# Mutating an antibody Fv against the sulfur relay protein TusB/DsrH

The target was the sulfur relay protein TusB/DsrH from Acinetobacter: MENQIYLIQSDYLKTQIHLSSLSQIADKTDPIILMGEAALHYNSSSLHIFENVYVLQADKLLVNMEMLPSNLKFIDYQQFAKIILQSKHCIRLN

The starting Fv, with its heavy chain (HC) and light chain (LC) each numbered sequentially: VH: QVQLVQSGGGVVQPGRSLKLSCLASGYDLDDKAFNWVKQRPGRGLEWIGRIWYDTDEKHYNQDFKDRFTISRDKSKNTLYLQMNSLRPEDTAVYYCARQASLYLADWGQGTLVTVSS VL: DIQMTQSPSTLSASVGDRVTITCKASENIYKGLSWYQQKPGKAPKLLIYGASSLQTGVPSRFSGSGSGTDFTLTISSLQPDDFATYYCGQGYNLPITFGQGTKVEVK

This is the structural model for those sequences.
Amino acid sequence: MENQIYLIQSDYLKTQIHLSSLSQIADKTDPIILMGEAALHYNSSSLHIFENVYVLQADKLLVNMEMLPSNLKFIDYQQFAKIILQSKHCIRLN
Amino acid sequence: QVQLVQSGGGVVQPGRSLKLSCLASGYDLDDKAFNWVKQRPGRGLEWIGRIWYDTDEKHYNQDFKDRFTISRDKSKNTLYLQMNSLRPEDTAVYYCARQASLYLADWGQGTLVTVSS
Amino acid sequence: DIQMTQSPSTLSASVGDRVTITCKASENIYKGLSWYQQKPGKAPKLLIYGASSLQTGVPSRFSGSGSGTDFTLTISSLQPDDFATYYCGQGYNLPITFGQGTKVEVK
Repeated sequence: MENQIYLIQSDYLKTQIHLSSLSQIADKTDPIILMGEAALHYNSSSLHIFENVYVLQADKLLVNMEMLPSNLKFIDYQQFAKIILQSKHCIRLN
Repeated sequence: QVQLVQSGGGVVQPGRSLKLSCLASGYDLDDKAFNWVKQRPGRGLEWIGRIWYDTDEKHYNQDFKDRFTISRDKSKNTLYLQMNSLRPEDTAVYYCARQASLYLADWGQGTLVTVSS
Repeated sequence: DIQMTQSPSTLSASVGDRVTITCKASENIYKGLSWYQQKPGKAPKLLIYGASSLQTGVPSRFSGSGSGTDFTLTISSLQPDDFATYYCGQGYNLPITFGQGTKVEVK
């Protein structure tokens, strides 16, 4: 019914585990936000089904802009706060 | 479901400019990406670029970024393609399309642009 | 940029035939491949996404397979409505790129 927001804040290795299960628990319209080391997985094939994959502008240096997936969106902290505040349900994976 | 209604095409002389419109209707446009695609007569599809509707973040195919600009006006629910310094090889049908994940899910009907001297 | 190569460029077939179209990516795109159908004077229409997932409203005679670099679109029993041009496309890595198209025409 309502969209869930998934915050992925885990280290590099744990993030792989979280992403491999994410397609089983998230809808393709659910926002997926990669924060910190999790952003190193920005081009993971586990993310291909999602309509919106977010990386913070502060983490942009972790993304190779020459290898940018078409569903990846960069957001600043104001946009991040807006997304979080508009949702009633946020699930953090750390 | 998003519906896309295009307008703004026509015949123009080389060196001129033209602005194409794509009216989007549907709920929650803010979290959507919209793309422009070129198709020359009898040819395949060529991606021009994409805009995220809410953040205005844009990404262009290198072949077009010098002369073509994508924009949107949220008050009119409309995407635009500004084409400058038009050349005969720009003669094509131009599509706007809504992106879902890695693919183009909803397409406008296309707008013909003819550039001839 | 990721190059998408379709085969064949043109295919002649009869109603009832099994039709197979292939698409090869120059780099690993995992399952980031989609298939589109286009009829003359009309916009492309999404058929298959994620290499193998059927878009809503698309007949079950269409199927997609493959991953990595080699992909296949299959029409199990060609119908009159299926004579069209088919494109594969990838969004795994910008710019989005398409195959050159495969025209399926009446034998």

Every structure and effect described here was computed, and none was confirmed by experiment.

## 1. HC Leu102 to Tyr

We began in CDR-H3 with HC Leu102 to Tyr, and the modelled interface deteriorated sharply. The leucine had rested against target His48 and Asn71. With tyrosine there, the model could not place the binder with confidence, so there were no reliable new contacts to compare. Perhaps the larger ring did not fit. The starting design remained the incumbent, our best so far.

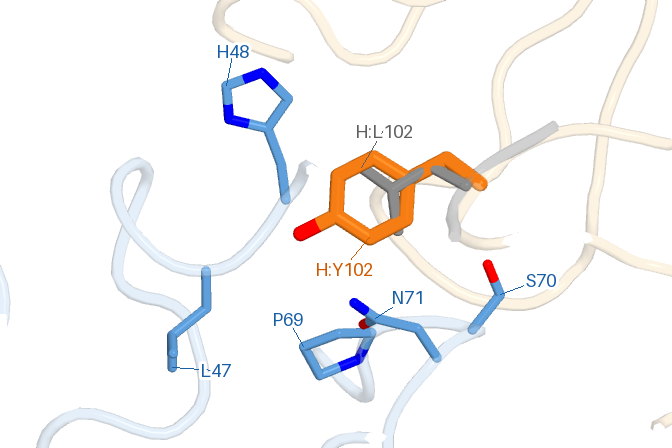
HC Leu102 to Tyr near target His48, Ser70 and Asn71, with the old side chain in gray, the new one in orange and target residues in blue. Each close-up shows one of several predicted models, with close polar atoms joined by dashes; a bond that most other predictions lack is treated as absent in the text.

## 2. LC Ser53 to Lys

LC Ser53 to Lys, in CDR-L2, left the modelled interface essentially unchanged. Neither the short serine nor the long, positively charged lysine made a consistent contact with the target, which probably explained the indifference. The incumbent stayed.

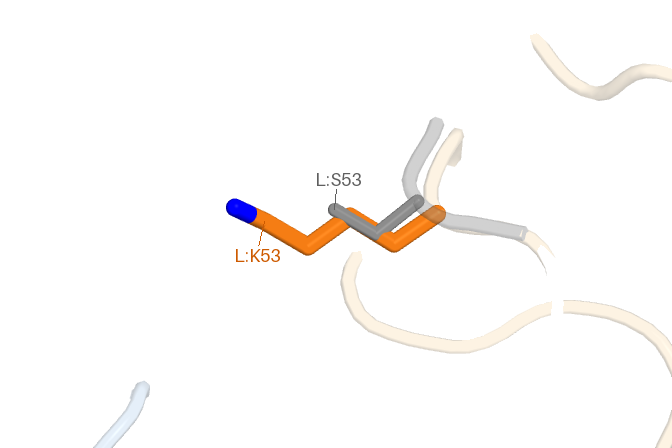
LC Ser53 to Lys, with no target residue near enough to be drawn.

## 3. LC Ile96 to Thr

For LC Ile96 to Thr, in CDR-L3, the predicted effect was positive. Isoleucine had packed against target Ser70, whereas threonine only grazed it, so the contacts alone did not explain the gain. A smaller, more polar neighbor may have suited a serine that was already hydrogen-bonded to the binder. This design became the incumbent.

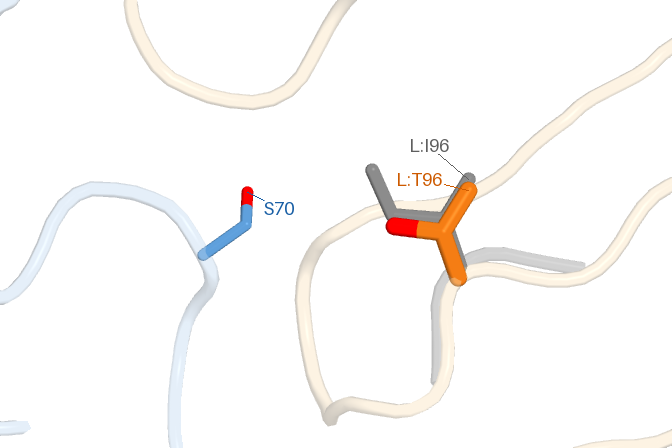
LC Ile96 to Thr beside target Ser70.

## 4. HC Thr55 to Asp

Over in CDR-H2, HC Thr55 to Asp improved the modelled interface. Threonine had only brushed target Lys73, Phe74 and Gln79. Aspartate formed a salt bridge with Lys73 and a hydrogen bond with Gln79. Next door, HC Asp54 gained a salt bridge to target Lys82, although HC Glu57 lost its packing on Phe74.

The likely lesson was charge complementarity: this patch presented lysines, and a carboxylate could pair with them as a neutral hydroxyl could not. We carried the mutation forward.

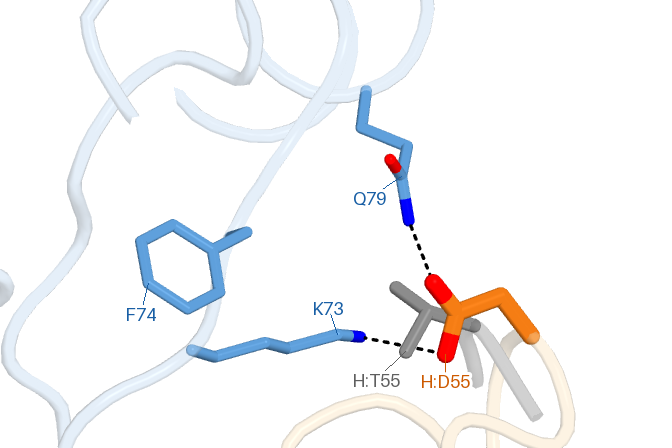
HC Thr55 to Asp with target Lys73, Phe74 and Gln79.

## 5. HC Arg98 to Gln

The predicted effect of HC Arg98 to Gln, at the base of CDR-H3, was neutral. Arginine had been in marginal contact with target Glu51, and glutamine had no stable partner on the target. Despite their opposite charges, the arginine and glutamate had apparently contributed little as a pair. The incumbent kept Arg98.

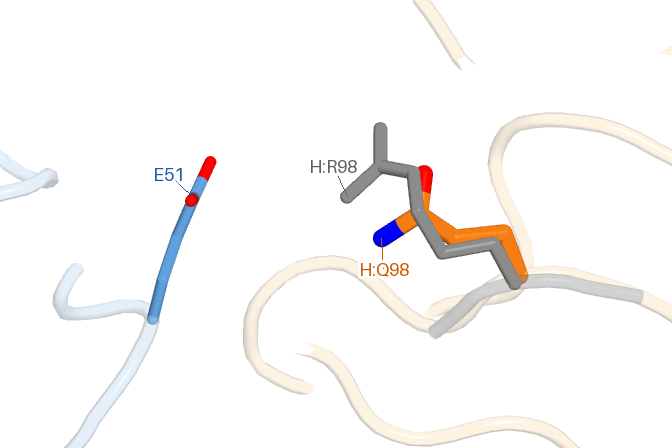
HC Arg98 to Gln near target Glu51.

## 6. LC Gly91 to Tyr

With LC Gly91 to Tyr, in CDR-L3, the design was less likely to bind, by the model. Glycine had used its backbone to hydrogen-bond with both the backbone and the side chain of target Ser70. Tyrosine kept only the side-chain bond, and the binder shifted on the target.

LC Tyr92 took up hydrogen bonding to Ser70, and HC His59 met target Leu68. But HC Gln99 lost its packing on Ser70 and its bond to that backbone, and HC Trp52 left target Asn71. Making room for the ring seemed to have disturbed both chains, and glycine stayed.

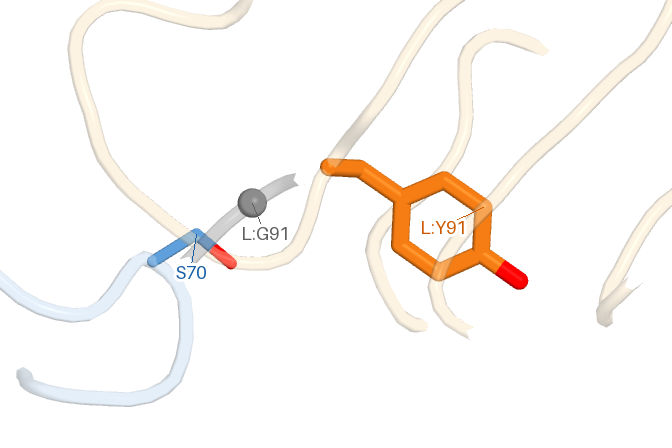
LC Gly91 to Tyr beside target Ser70.

## 7. HC Glu57 to Asn and LC Leu94 to Ser

This trial paired HC Glu57 to Asn, in CDR-H2, with LC Leu94 to Ser, in CDR-L3, and the modelled interface deteriorated. Asn57 packed on target Lys73 and hydrogen-bonded to the Phe74 backbone, where glutamate had made only glancing contact. Ser94 kept the backbone bond to target Leu68 but lost the leucine's packing against Leu68 and Ser70.

HC Arg50 and Gln99 also traded their bonds to the Ser70 backbone for other contacts with that residue, and HC Trp52 lost target Asn71. Reduced nonpolar packing was a plausible cause, but the mutations were not tested separately. We kept neither.

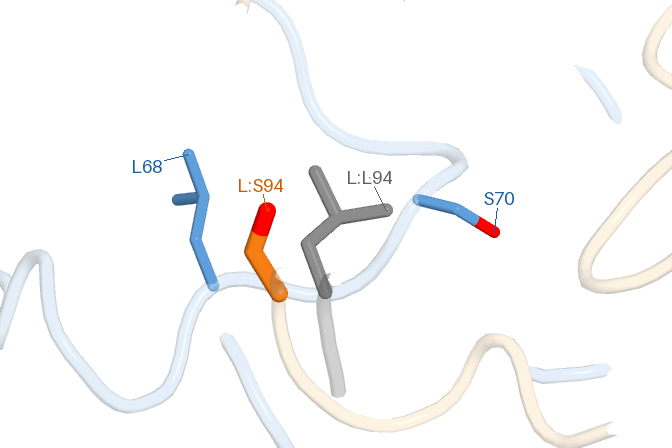
LC Leu94 to Ser with target Leu68 and Ser70.

## 8. LC Asn93 to Ser

LC Asn93 to Ser, also in CDR-L3, made no real difference to the modelled interface. Asparagine had hydrogen-bonded to the backbones of target Glu66 and Leu68 and lain against Met67, while serine merely skimmed Leu68. Those bonds may have been worth little, since polar groups give up bonds to water in order to pair with each other. The incumbent stood.

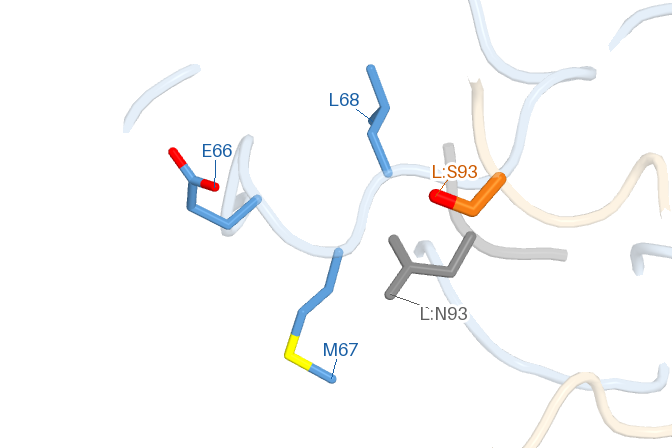
LC Asn93 to Ser with target Glu66, Met67 and Leu68.

## 9. HC Ser101 to Asn

Back in CDR-H3, HC Ser101 to Asn had a strongly negative predicted effect. Serine had hydrogen-bonded to the backbone of target His48. Asparagine instead bonded to the backbones of Ile49 and Phe50 and packed against both. A richer set of contacts thus accompanied a much poorer result, and did not account for it. The larger amide may have strained the loop. Serine was retained.

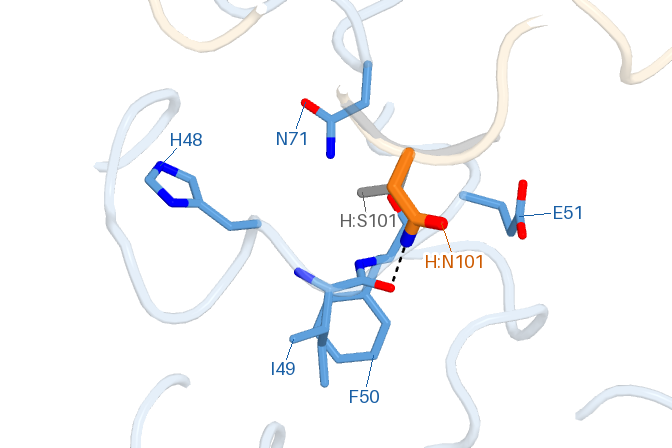
HC Ser101 to Asn with target His48, Ile49 and Phe50.

## 10. HC Asp30 to Ser

After HC Asp30 to Ser, in CDR-H1, the model judged the design less likely to bind. Aspartate had formed a salt bridge with target Lys82, and the neutral serine found no lasting contact. As in trial 4, the target's lysines appeared to reward acidic partners. Asp30 remained in the incumbent.

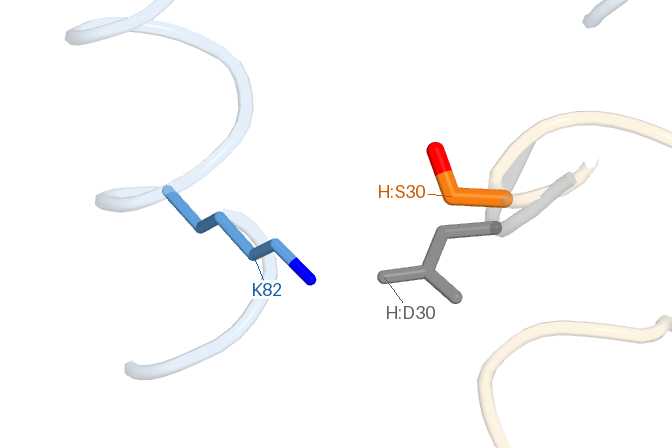
HC Asp30 to Ser near target Lys82.

## 11. LC Tyr49 to Gln and LC Tyr92 to Gln

Together, LC Tyr49 to Gln in the framework and LC Tyr92 to Gln in CDR-L3 left the modelled interface about where it was. Position 49 lost a faint contact with target Lys28. Tyr92 had packed on target His48 and Met67; glutamine gave up Met67, stayed against His48, and hydrogen-bonded to His48 and the Asn43 backbone.

Elsewhere, HC Ser101 gained a bond to the target Ile49 backbone, while LC Tyr30 lost His48 and LC Asn93 lost its bond to target Leu68. Gains and losses may have cancelled, and neither mutation was adopted.

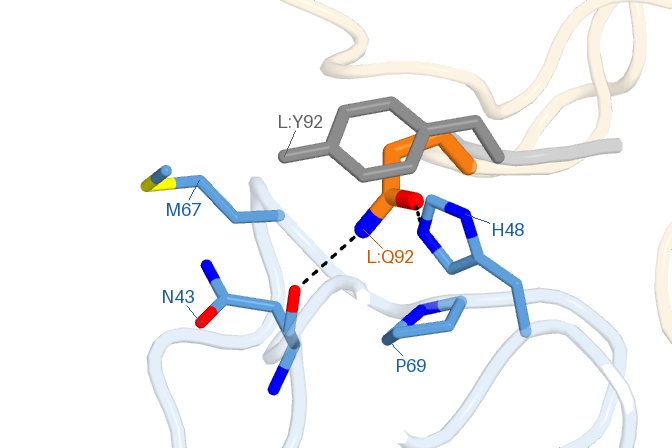
LC Tyr92 to Gln with target Asn43, His48 and Met67.

## 12. LC Gly91 to Lys

With LC Gly91 to Lys, the modelled interface deteriorated greatly. Lysine preserved the glycine's hydrogen bonds to target Ser70 and added packing there, as did HC Leu102. Yet HC Gln99 stopped packing on Ser70, HC Trp52 lost target Asn71, and LC Asn93 lost its bond to target Glu66.

The same heavy-chain packing had vanished with tyrosine at this position. Two chemically different side chains causing similar losses suggested a shortage of space. The incumbent kept its glycine.

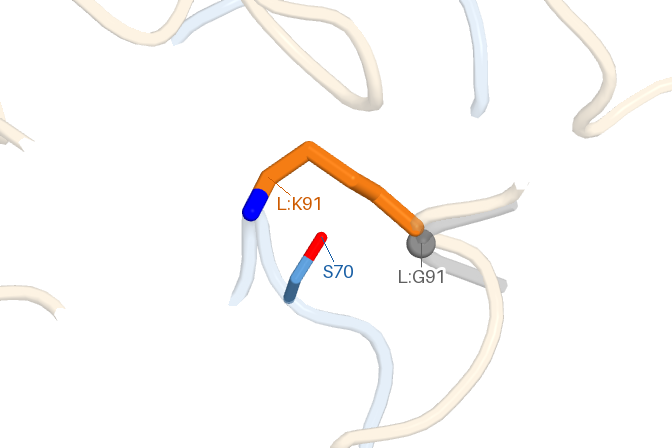
LC Gly91 to Lys beside target Ser70.

## 13. LC Asn93 to Ile

LC Asn93 to Ile made the design more likely to bind, by the model. Isoleucine gave up the asparagine's bonds to the target Glu66 and Leu68 backbones but still packed on Met67. Its neighbor, LC Tyr92, gained packing and a hydrogen bond at target Asn43, and HC Gln99 gained a hydrogen bond to target Ser70.

Serine had already suggested that the asparagine's bonds were dispensable. Isoleucine probably added a better nonpolar match for the methionine, and it joined the incumbent.

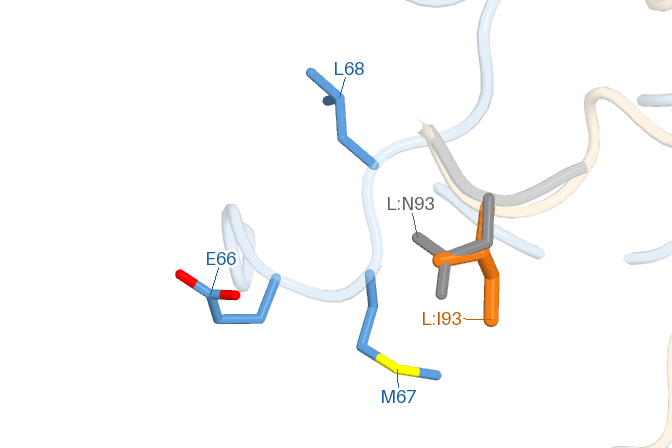
LC Asn93 to Ile with target Glu66, Met67 and Leu68.

## 14. HC Tyr103 to Glu and LC Ser53 to Lys

When HC Tyr103 to Glu, in CDR-H3, was combined with LC Ser53 to Lys, the modelled interface improved. Tyr103 had only grazed target His48, and glutamate made no persistent contact. Lys53, unlike the serine, packed against target Ile49, presumably through its hydrocarbon stem. HC Ala100 also came to rest on target Glu51.

The lysine alone had been neutral in trial 2, but on an earlier design, so we could not divide the credit. Both mutations were carried forward.

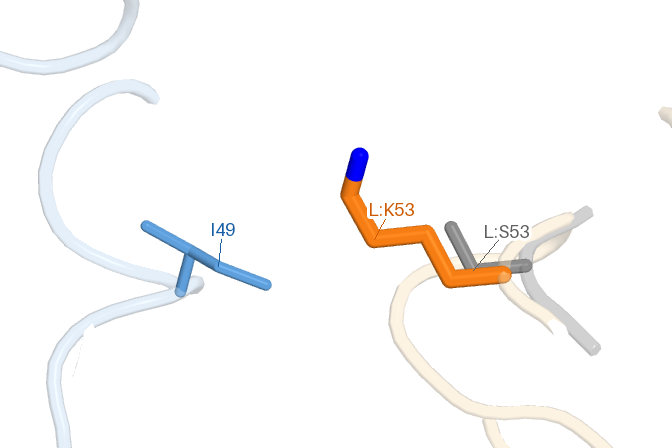
LC Ser53 to Lys beside target Ile49.

## 15. HC Leu102 to Ile and LC Ile93 to Phe

For HC Leu102 to Ile together with LC Ile93 to Phe, the predicted effect was strongly negative. Ile102 kept the leucine's contact with target Asn71 but lost His48. Phe93 packed on target Met67, as isoleucine had.

LC Tyr92 gained contacts with target Ser45 and LC Gly91 a bond to target Ser70. Against that, LC Tyr30 lost His48, HC Gln99 lost a bond to Ser70, and HC Glu57 lost a salt bridge to target Lys73. Trial 1 hinted that position 102 was sensitive to shape, but either mutation could have been responsible. Neither was kept.

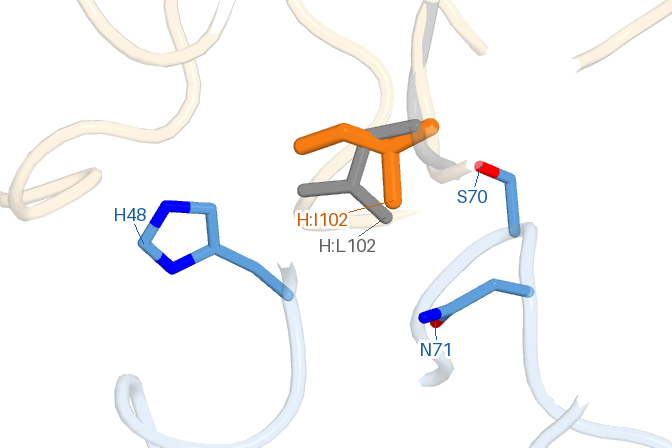
HC Leu102 to Ile with target His48, Ser70 and Asn71.

## The resulting design and the target's preferences

The best design was the incumbent from trial 14, carrying HC Thr55 to Asp, HC Tyr103 to Glu, LC Ser53 to Lys, LC Asn93 to Ile and LC Ile96 to Thr. Its interface was modelled with confidence, and it was predicted to be far more likely to bind than the starting design.

Its sequence was: VH: QVQLVQSGGGVVQPGRSLKLSCLASGYDLDDKAFNWVKQRPGRGLEWIGRIWYDDDEKHYNQDFKDRFTISRDKSKNTLYLQMNSLRPEDTAVYYCARQASLELADWGQGTLVTVSS VL: DIQMTQSPSTLSASVGDRVTITCKASENIYKGLSWYQQKPGKAPKLLIYGASKLQTGVPSRFSGSGSGTDFTLTISSLQPDDFATYYCGQGYILPTTFGQGTKVEVK

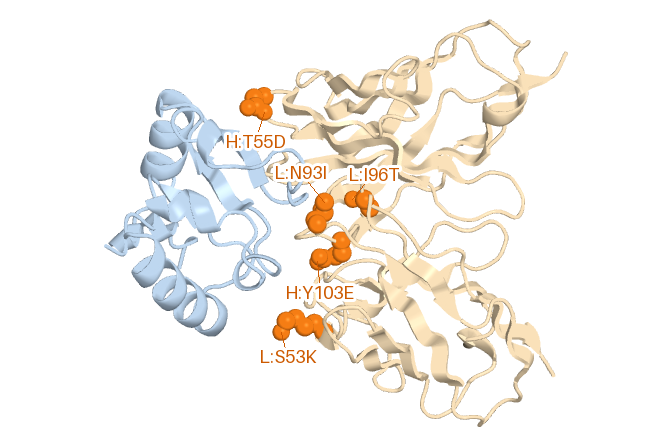
The whole final complex, with the target in pale blue, the binder in pale orange and the side chains that differ from the start as orange spheres.

So what did this target want? Around its Ser70, the predictions favored close hydrogen bonding from HC Arg50, HC Gln99 and the backbone of LC Gly91, with the modest, polar LC Thr96 nearby. Opposite target Lys73 and Lys82, they favored acidic side chains: HC Asp30 and Asp55 had direct support, and HC Asp54 and Glu57 formed salt bridges too.

The favored design flanked that center with nonpolar packing: LC Ile93 on target Met67, LC Leu94 on Leu68 and Pro69, and HC Trp52 along Asn71 to Lys73. HC Leu102, LC Tyr30 and LC Tyr92 met target His48, while the small HC Ser101, LC Tyr49 and LC Lys53 met Ile49.

The predictions argued against bulk at LC 91, a larger amide at HC 101, a tyrosine ring at HC 102 and removing the charge at HC 30. Extra contacts were no guarantee of a better modelled interface, especially when they displaced the packing around target Ser70 and Asn71.